The target is a HEAT repeat domain-containing protein from Scytonema sp. UIC 10036.

Target sequence: MRAEVVQELARSFKDDPDTLTILKANTNADDWKVRVVALRELARGFKDDPDTFTILKDYAKCNDSNIQKVALRELARGFKNDPDILNILKACASSDDSKVQKAALRELARGFKIDIQKDKELLKEIRQL

Starting nanobody, numbered sequentially along the chain: QVQLVESGGGSVQAGGSLRLSCAASGNTSSILAMGWFRQGPGKEREGVASIGVYAGSTYYTDSVKGRFTISQDNAKNTIYLQMNSLKPEDTAMYFCAGARRGRPFLTNPDEVDYWGRGTQVTVSS

Predicted starting complex, target first:
């Protein structure tokens, strides 16, 4: 299924129960562009489904920087109040993959300033972005 | 190097239950998803259930939804498949599977990095 079709399905057919099932399946599509779109639309349109949060957390640890960055962004912005998010972002800020590291640091700086204000090492890394 | 060892297979009458276990050993920190595949007589190997190791996101093939439950014990590097309301159609060799990347849903056997040897499940009518 093409990425633009997945996006249109998610936005135009949100109330159809098959839409959630199709989005979940397409988070595992062979085409990484389809995976990204499916994960983003799942995160934004289906926050209340308990599987959405769980899927995003597993993708944040999936060792694929294209998908990890999307998961980190959507977790940080849509699920900020869950205590797991700070811990996930801090762990990813120490990633060997510089794309993942930068994405995590950016989200920490954007939305977690109070939570990290006394962490001198993390603030130093953010300043060097 | 990762080894996956299944146990819990056997014979049962239709309507019965079995619980499969798969213990992972070796460099298991590299495993991001685990799951179960099965291969019945004259059929291709198909995904049954999978679990994302970090957060526990789950997937089930439609034919087992509501009957099978995948779970994990992270302290033991072990996953389980509780199989209830078994049908003759569930008869197959069941294989534990592990993947080092990138998707919590193991549905394609080509994406599997580690296979167990399999355990036979036979459901008689």
């Amino acid at each position: 299924m093409r990425a633009e079709v997945v996006q249109e399905l998610a936005r135009s057919f949100k109330d159809d129960p098959d839409t959630l099932t199709i989005l979940k399946a397409n988070t595992n599509a062979d085409d990484w562009k389809v995976r990204v779109v499916a994960l983003r639309e799942l995160a934004r349109g289906f926050k209340d489904d308990p599987d959405t949060f769980t899927i995003l957390k597993d993708y944040a640890k999936c060792n694929d920087s294209n998908i990890q960055k999307v998961a980190l962004r959507e977790l940080a912005r849509g699920f900020k109040n869950d205590p797991d998010i700070l811990n996930i972002l801090k762990a990813c800020a120490s990633s060997d993959d510089s794309k993942v590291q930068k994405a995590a640091l950016r989200e920490l700086a954007r939305g977690f300033k109070i939570d990290i204000q006394k962490d001198k090492e993390l603030l130093k890394e953010i300043r060097q972005l | 190097q990762v080894q996956l060892v299944e146990s819990g297979g056997g014979s049962v009458q239709a309507g019965g239950s079995l619980r499969l276990s798969c213990a992972a050993s070796g460099n298991t920190s590299s495993i991001l998803a685990m799951g179960w595949f099965r291969q019945g007589p004259g059929k291709e190997r198909e995904g049954v259930a999978s679990i994302g190791v970090y957060a526990g996101s789950t997937y089930y093939t439609d034919s087992v939804k509501g009957r099978f439950t995948i779970s994990q014990d992270n302290a033991k590097n072990t996953i389980y498949l509780q199989m209830n309301s078994l049908k003759p159609e569930d008869t197959a060799m069941y294989f534990c599977a592990g993947a080092r990347r990138g998707r919590p849903f193991l549905t394609n056997p080509d994406e599997v990095d580690y296979w167990g040897r399999g355990t036979q499940v036979t459901v008689s009518s």

All structures and binding outcomes here are predictions, with no experimental measurements behind them.

In the first round, with phenylalanine in place of the binder's Ser57 and leucine in place of its Arg103, predicted affinity falls sharply. Originally, Ser57 hydrogen-bonds to target Asp58 and Arg103 forms a salt bridge with target Asp30. Neither hydrophobic side chain can supply those interactions, and the variant has no reliable bound pose, but the two effects cannot be separated.

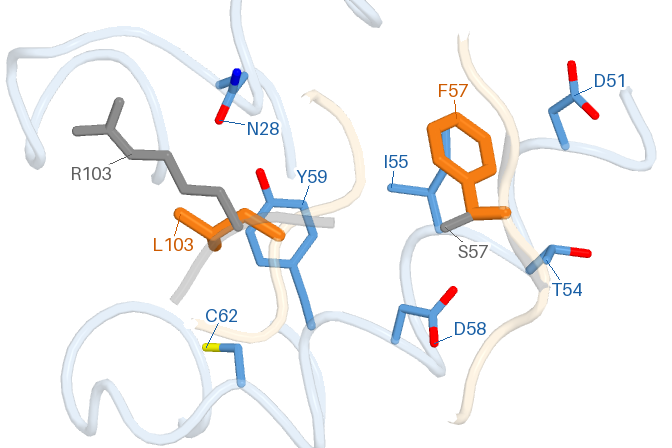
Phenylalanine in place of Ser57 and leucine in place of Arg103 are overlaid on the earlier pose near target Asn28, Ile55 and Asp58, with old side chains gray, new ones orange and target residues blue. In every panel, a dashed line is a polar contact in that particular model; the discussion ignores those that don't recur across predictions.

Per the model, proline in place of Phe105 probably lowers affinity greatly. Phe105 rests against target Asn28 and Ile55 and hydrogen-bonds to Asn28 through its backbone. Proline lacks both the aromatic ring and a backbone NH, which may explain why the variant cannot be placed with confidence.

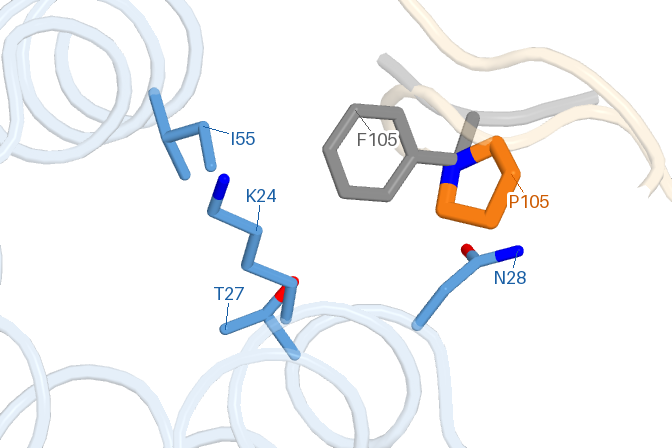
Proline in place of Phe105 is overlaid on the earlier pose beside target Lys24, Thr27, Asn28 and Ile55.

Isoleucine in place of Pro104 yields a binder predicted to grip the target more firmly than the parent sequence, the best design so far. Isoleucine keeps proline's contacts with target Asp58 and Tyr59 and also reaches Ile55, suggesting that its branched side chain covers this partly hydrophobic surface better. Binder Ser57 meanwhile trades packing against target Thr54 for hydrogen bonds to the backbone of Thr54 and Ile55. The edit is carried forward.

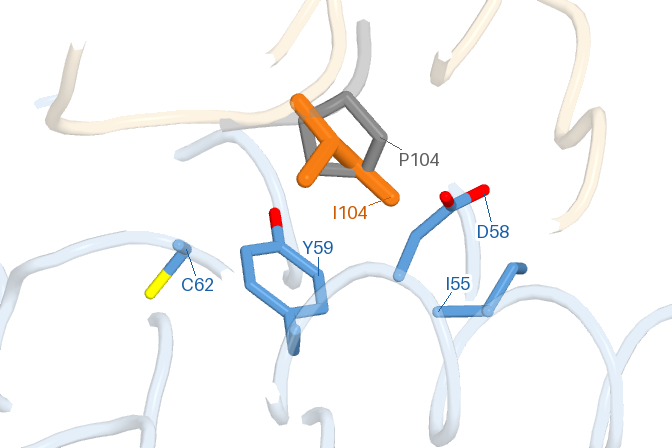
Isoleucine in place of Pro104 is shown with target Ile55, Asp58, Tyr59 and Cys62.

The predicted effect of glycine in place of Ile104 together with serine in place of Asn108, judged against the new parent sequence, is a large reduction in binding. No dependable complex emerges. Glycine removes the side chain lying against target Ile55, Asp58 and Tyr59, whereas binder Asn108 has no steady contact to lose, though this round isolates neither edit.

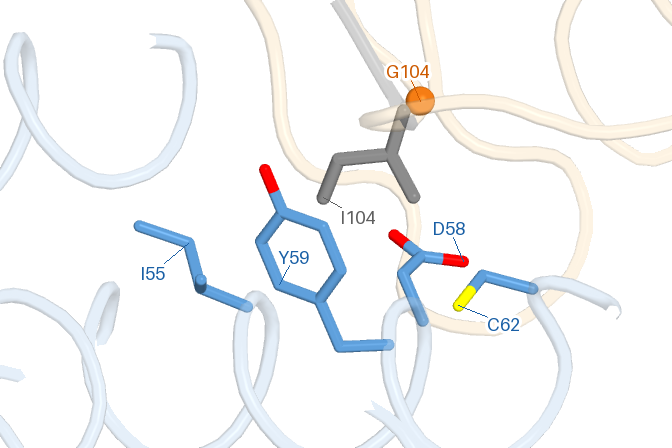
Glycine in place of Ile104 is overlaid on the earlier pose near target Ile55, Asp58 and Tyr59.

In silico, arginine in place of Gly52 should lower affinity substantially. Gly52 only grazes target Asp58, which binder residues 54 to 57 hold through backbone hydrogen bonds. Although arginine could in principle pair with aspartate, the variant's placement is uncertain, perhaps because there is too little room for a side chain.

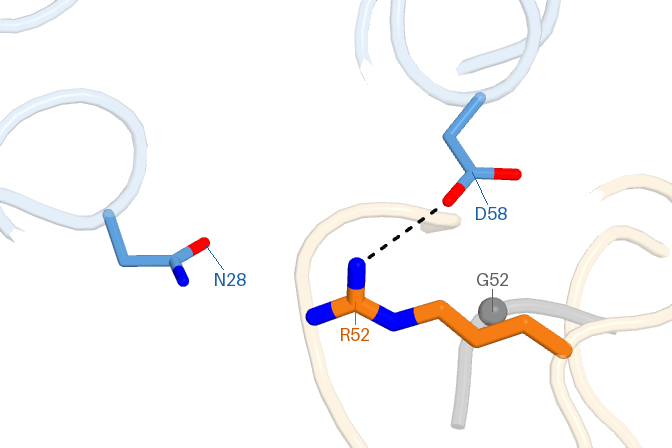
Arginine in place of Gly52 is shown with target Asn28 and Asp58.

With leucine in place of Gly102, the binder is predicted to underperform the parent sequence by a wide margin. The glycine's backbone hydrogen-bonds to that of target Cys62. Leucine loses this bond and lies against target Asp64, plausibly a poor exchange that puts a hydrophobic group beside a charge.

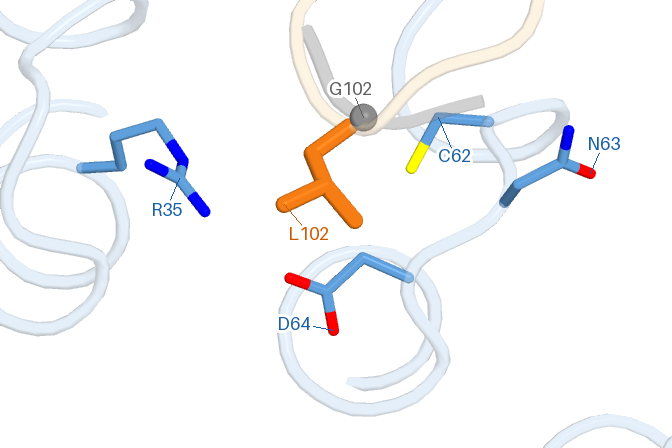
Leucine in place of Gly102 is shown with target Cys62, Asn63 and Asp64.

With methionine in place of Ser57 and threonine in place of Arg103, affinity is expected to decrease steeply. In the parent sequence, Ser57 hydrogen-bonds to target Asp58 and the backbone of Thr54 and Ile55, while Arg103 pairs with target Asp30. The variant finds no convincing pose, which could reflect loss of the small hydroxyl side chain at 57, the charge at 103, or both.

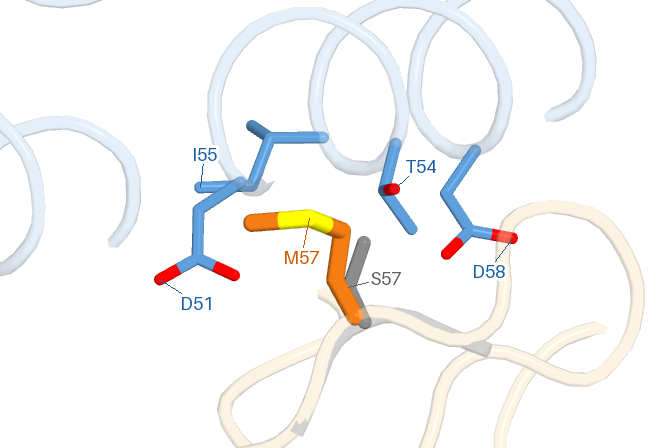
Methionine in place of Ser57 is overlaid on the earlier pose near target Thr54, Ile55 and Asp58.

According to the model, isoleucine in place of Tyr54 with threonine in place of Arg103 probably weakens binding severely. Tyr54 lies against target Lys57, Lys61 and Ile88, where a broad ring suits the long aliphatic stems of the lysines. Isoleucine offers less surface, and threonine cannot form the salt bridge to target Asp30. The bound geometry is unresolved, as is each edit's share of the loss.

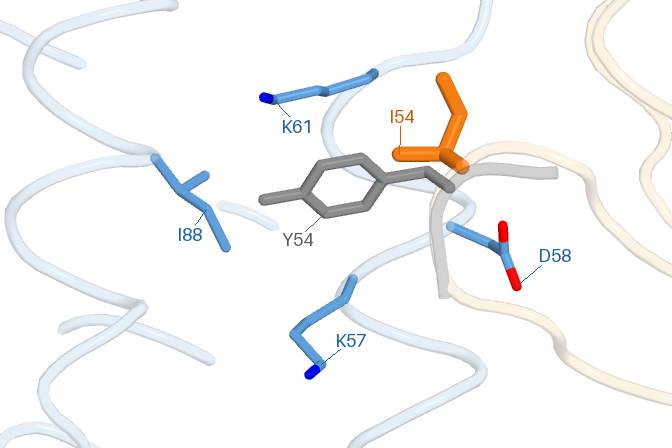
Isoleucine in place of Tyr54 is shown with target Lys57, Asp58, Lys61 and Ile88.

Tryptophan in place of Arg103 gives a binder expected to hold the target far less firmly than the parent sequence does. Arg103 touches target Asn28 and pairs with Asp30, but also sits near the target's like-charged Arg35. Tryptophan leaves no reliable pose, suggesting that any relief from repulsion is outweighed by the lost salt bridge or the ring's bulk.

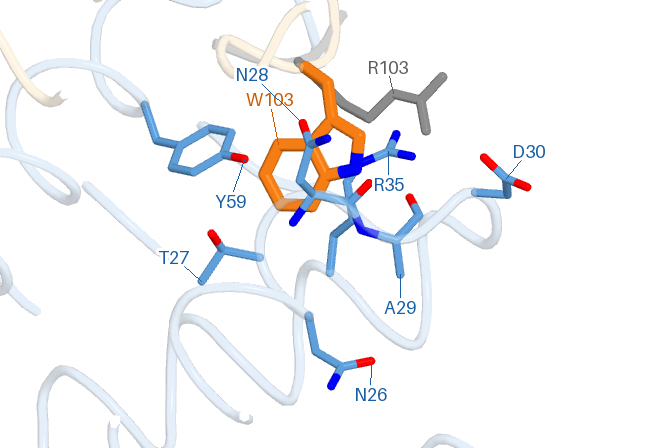
Tryptophan in place of Arg103 is overlaid on the earlier pose near target Asn28, Asp30 and Arg35.

The computed effect of lysine in place of Ala55 is a large drop in binding. Ala55 sits against target Thr54 and Lys57, with its backbone bonded to Asp58. The variant cannot be positioned reliably, possibly because a long, positive side chain crowds this spot and repels target Lys57.

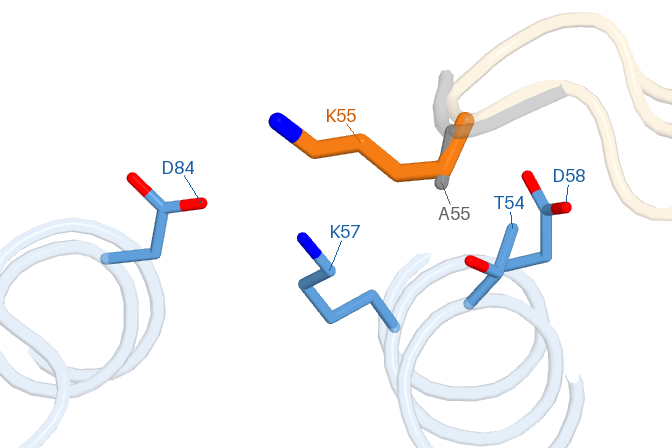
Lysine in place of Ala55 is shown with target Thr54, Lys57, Asp58 and Asp84.

In silico, aspartate in place of Gly52 should reduce affinity greatly. The glycine's marginal contact with target Asp58 gives way to an ill-defined complex. Repulsion between aspartates may contribute, but since arginine also fares badly here, a need for glycine's small size or backbone freedom fits both rounds better.

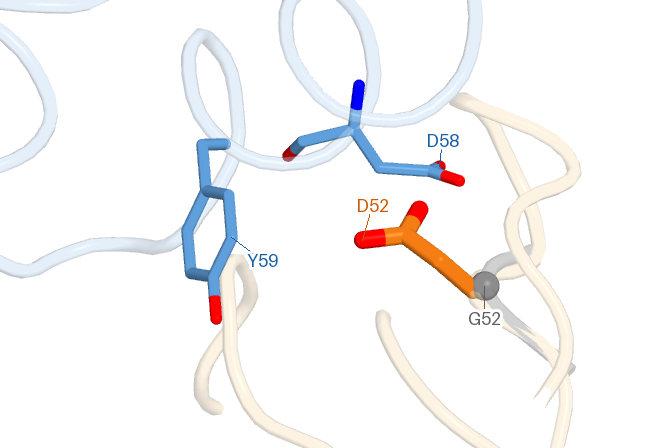
Aspartate in place of Gly52 is overlaid on the earlier pose near target Asp58 and Tyr59.

With asparagine in place of Leu32, the binder is predicted to outperform the parent sequence. Leucine simply rests against target Lys61 and Cys62. Asparagine gives up the Lys61 contact, stays against Cys62, and hydrogen-bonds to the Cys62 backbone and to target Asn63, so an amide appears better matched to this polar loop. Although binder Arg103 stops packing against target Asn28, the edit joins the parent sequence.

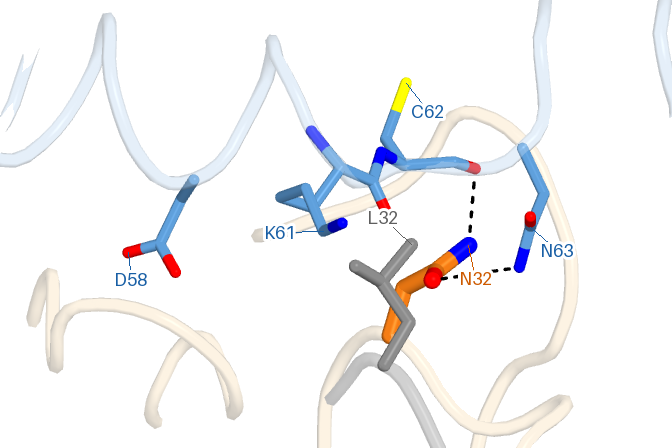
Asparagine in place of Leu32 is shown with target Lys61, Cys62 and Asn63.

Given glutamate in place of Gly52 and alanine in place of Val53, modelled affinity decreases sharply. Both original residues only brush target Asp58, yet the variant has no trustworthy pose. This agrees with the other replacements of Gly52, although the edit at position 53 may also contribute.

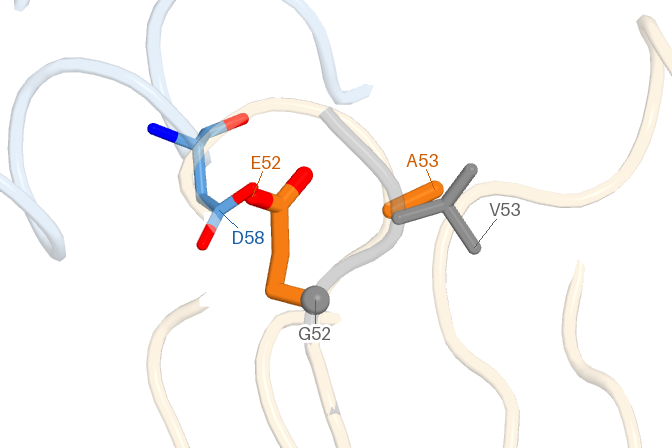
Glutamate in place of Gly52 and alanine in place of Val53 are overlaid on the earlier pose beside target Asp58.

Per the model, leucine in place of Gly56 probably causes a large loss of affinity. The backbone hydrogen bond to target Asp58 is present before and after, so the contacts do not explain the result. Glycine may allow a turn conformation that leucine adopts only with strain.

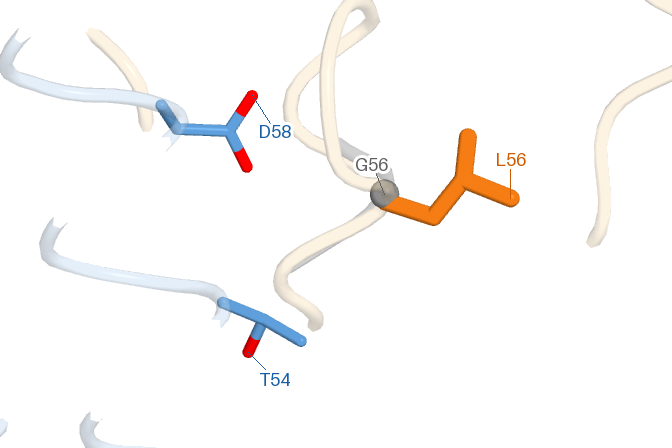
Leucine in place of Gly56 is shown with target Thr54 and Asp58.

Alanine in place of Gly102 yields a binder predicted to grip less firmly than the parent sequence. Like leucine, alanine exchanges the backbone bond with target Cys62 for contact with target Asp64, though the penalty is milder. Binder Arg103 regains its packing against target Asn28 without offsetting the loss. Even a methyl group seems enough to disturb the backbone pairing.

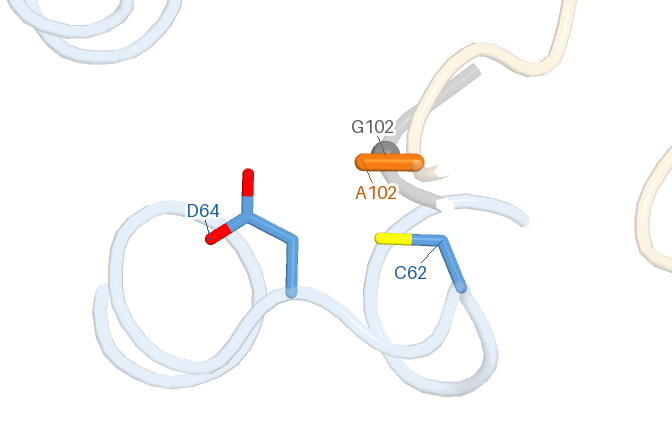
Alanine in place of Gly102 is shown with target Cys62 and Asp64.

The effect of glycine in place of Ile104, now on its own, is a large reduction in predicted binding. Packing against target Ile55, Asp58 and Tyr59 dwindles to a faint touch on Tyr59. Binder Ser57 also loses its hydrogen bonds to the backbone of target Thr54 and Ile55 and returns to resting against Thr54. Isoleucine thus appears both to cover this surface and to help seat the neighboring binder loop.

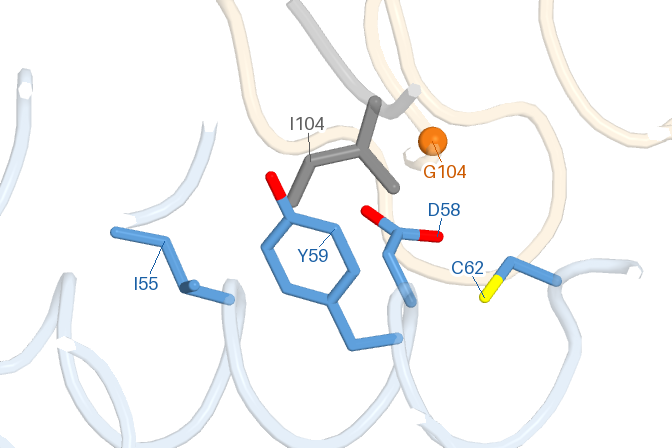
Glycine in place of Ile104 is shown with target Ile55, Asp58, Tyr59 and Cys62.

In silico, asparagine in place of Ser57 should lower affinity steeply. Serine fits against target Ile55 while bonding to Asp58 and the backbone of Thr54 and Ile55. Asparagine can also form hydrogen bonds, yet gives no credible pose, implying that size and geometry matter here as well as polarity.

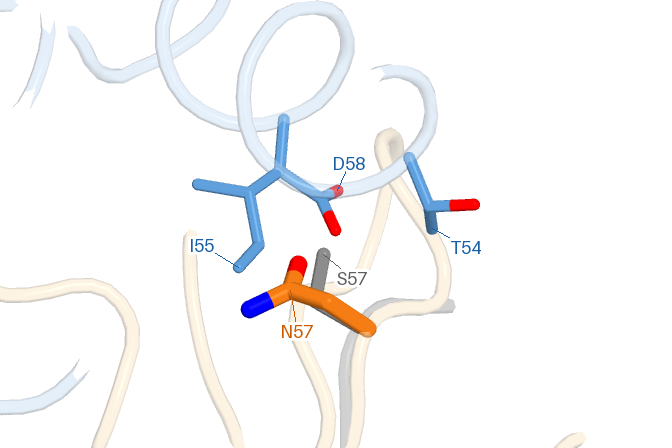
Asparagine in place of Ser57 is overlaid on the earlier pose near target Thr54, Ile55 and Asp58.

With threonine in place of Ser30 and glutamine in place of Glu111, the binder is predicted to outperform the parent sequence, and both edits are kept. Position 30 only skims target Asn63 before and after, while the hydrogen bond from Glu111 to target Asn28 fades to a slight contact. These contacts do not account for the gain. Removing a negative charge that lies near target Asp30 in the starting complex might help, but neither edit is tested alone.

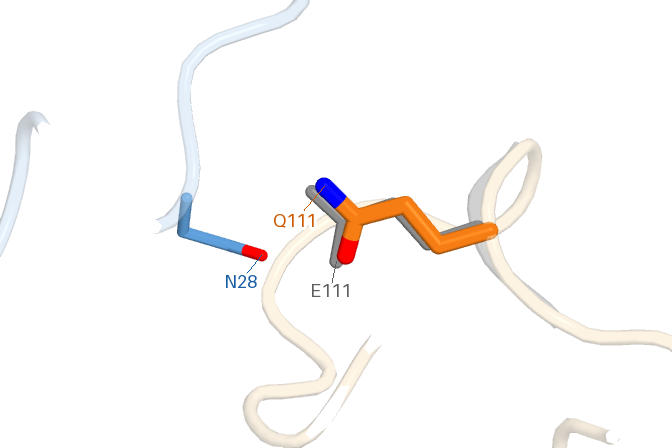
Glutamine in place of Glu111 is shown with target Asn28.

The best design overall carries Thr30, Asn32, Ile104 and Gln111. It has a confidently modelled interface and is predicted to bind far better than the starting nanobody.

Final sequence: QVQLVESGGGSVQAGGSLRLSCAASGNTSTINAMGWFRQGPGKEREGVASIGVYAGSTYYTDSVKGRFTISQDNAKNTIYLQMNSLKPEDTAMYFCAGARRGRIFLTNPDQVDYWGRGTQVTVSS

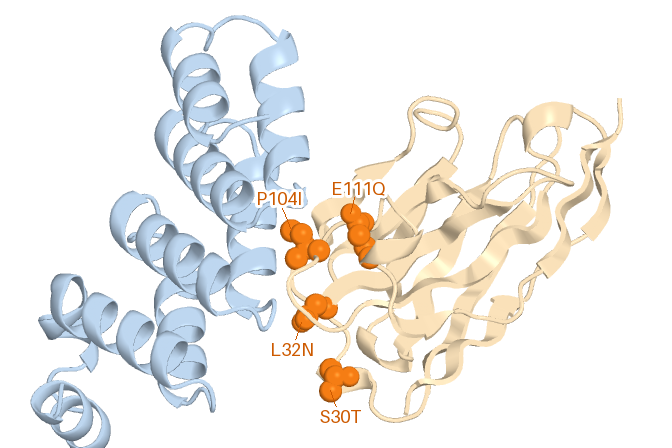
The whole final complex is shown with the target pale blue, the binder pale orange and the side chains that differ from the start as orange spheres.

The predictions favor a binder whose CDR2 loop surrounds target Asp58 with backbone hydrogen bonds from residues 54 to 57. That loop does best with small residues, namely Gly52, Ala55, Gly56 and the hydroxyl-bearing Ser57. Its Tyr54 covers target Lys57, Lys61 and Ile88, although the need for a ring is not tested in isolation. In CDR1, a hydrogen-bonding amide at position 32 is preferred to leucine beside target Cys62 and Asn63.

In CDR3, the predictions favor Gly102 for backbone pairing with target Cys62, the positive Arg103 opposite target Asp30, a branched hydrophobic Ile104 against target Ile55 and Tyr59, and an aromatic Phe105 against target Asn28 and Ile55. Binder Thr30 and Gln111 are supported only as a pair. The changes to avoid are adding side chains at the binder's glycines 52, 56 and 102, enlarging its Ala55 or Ser57, replacing Arg103 with an uncharged residue, and stripping hydrophobic bulk from positions 104 and 105.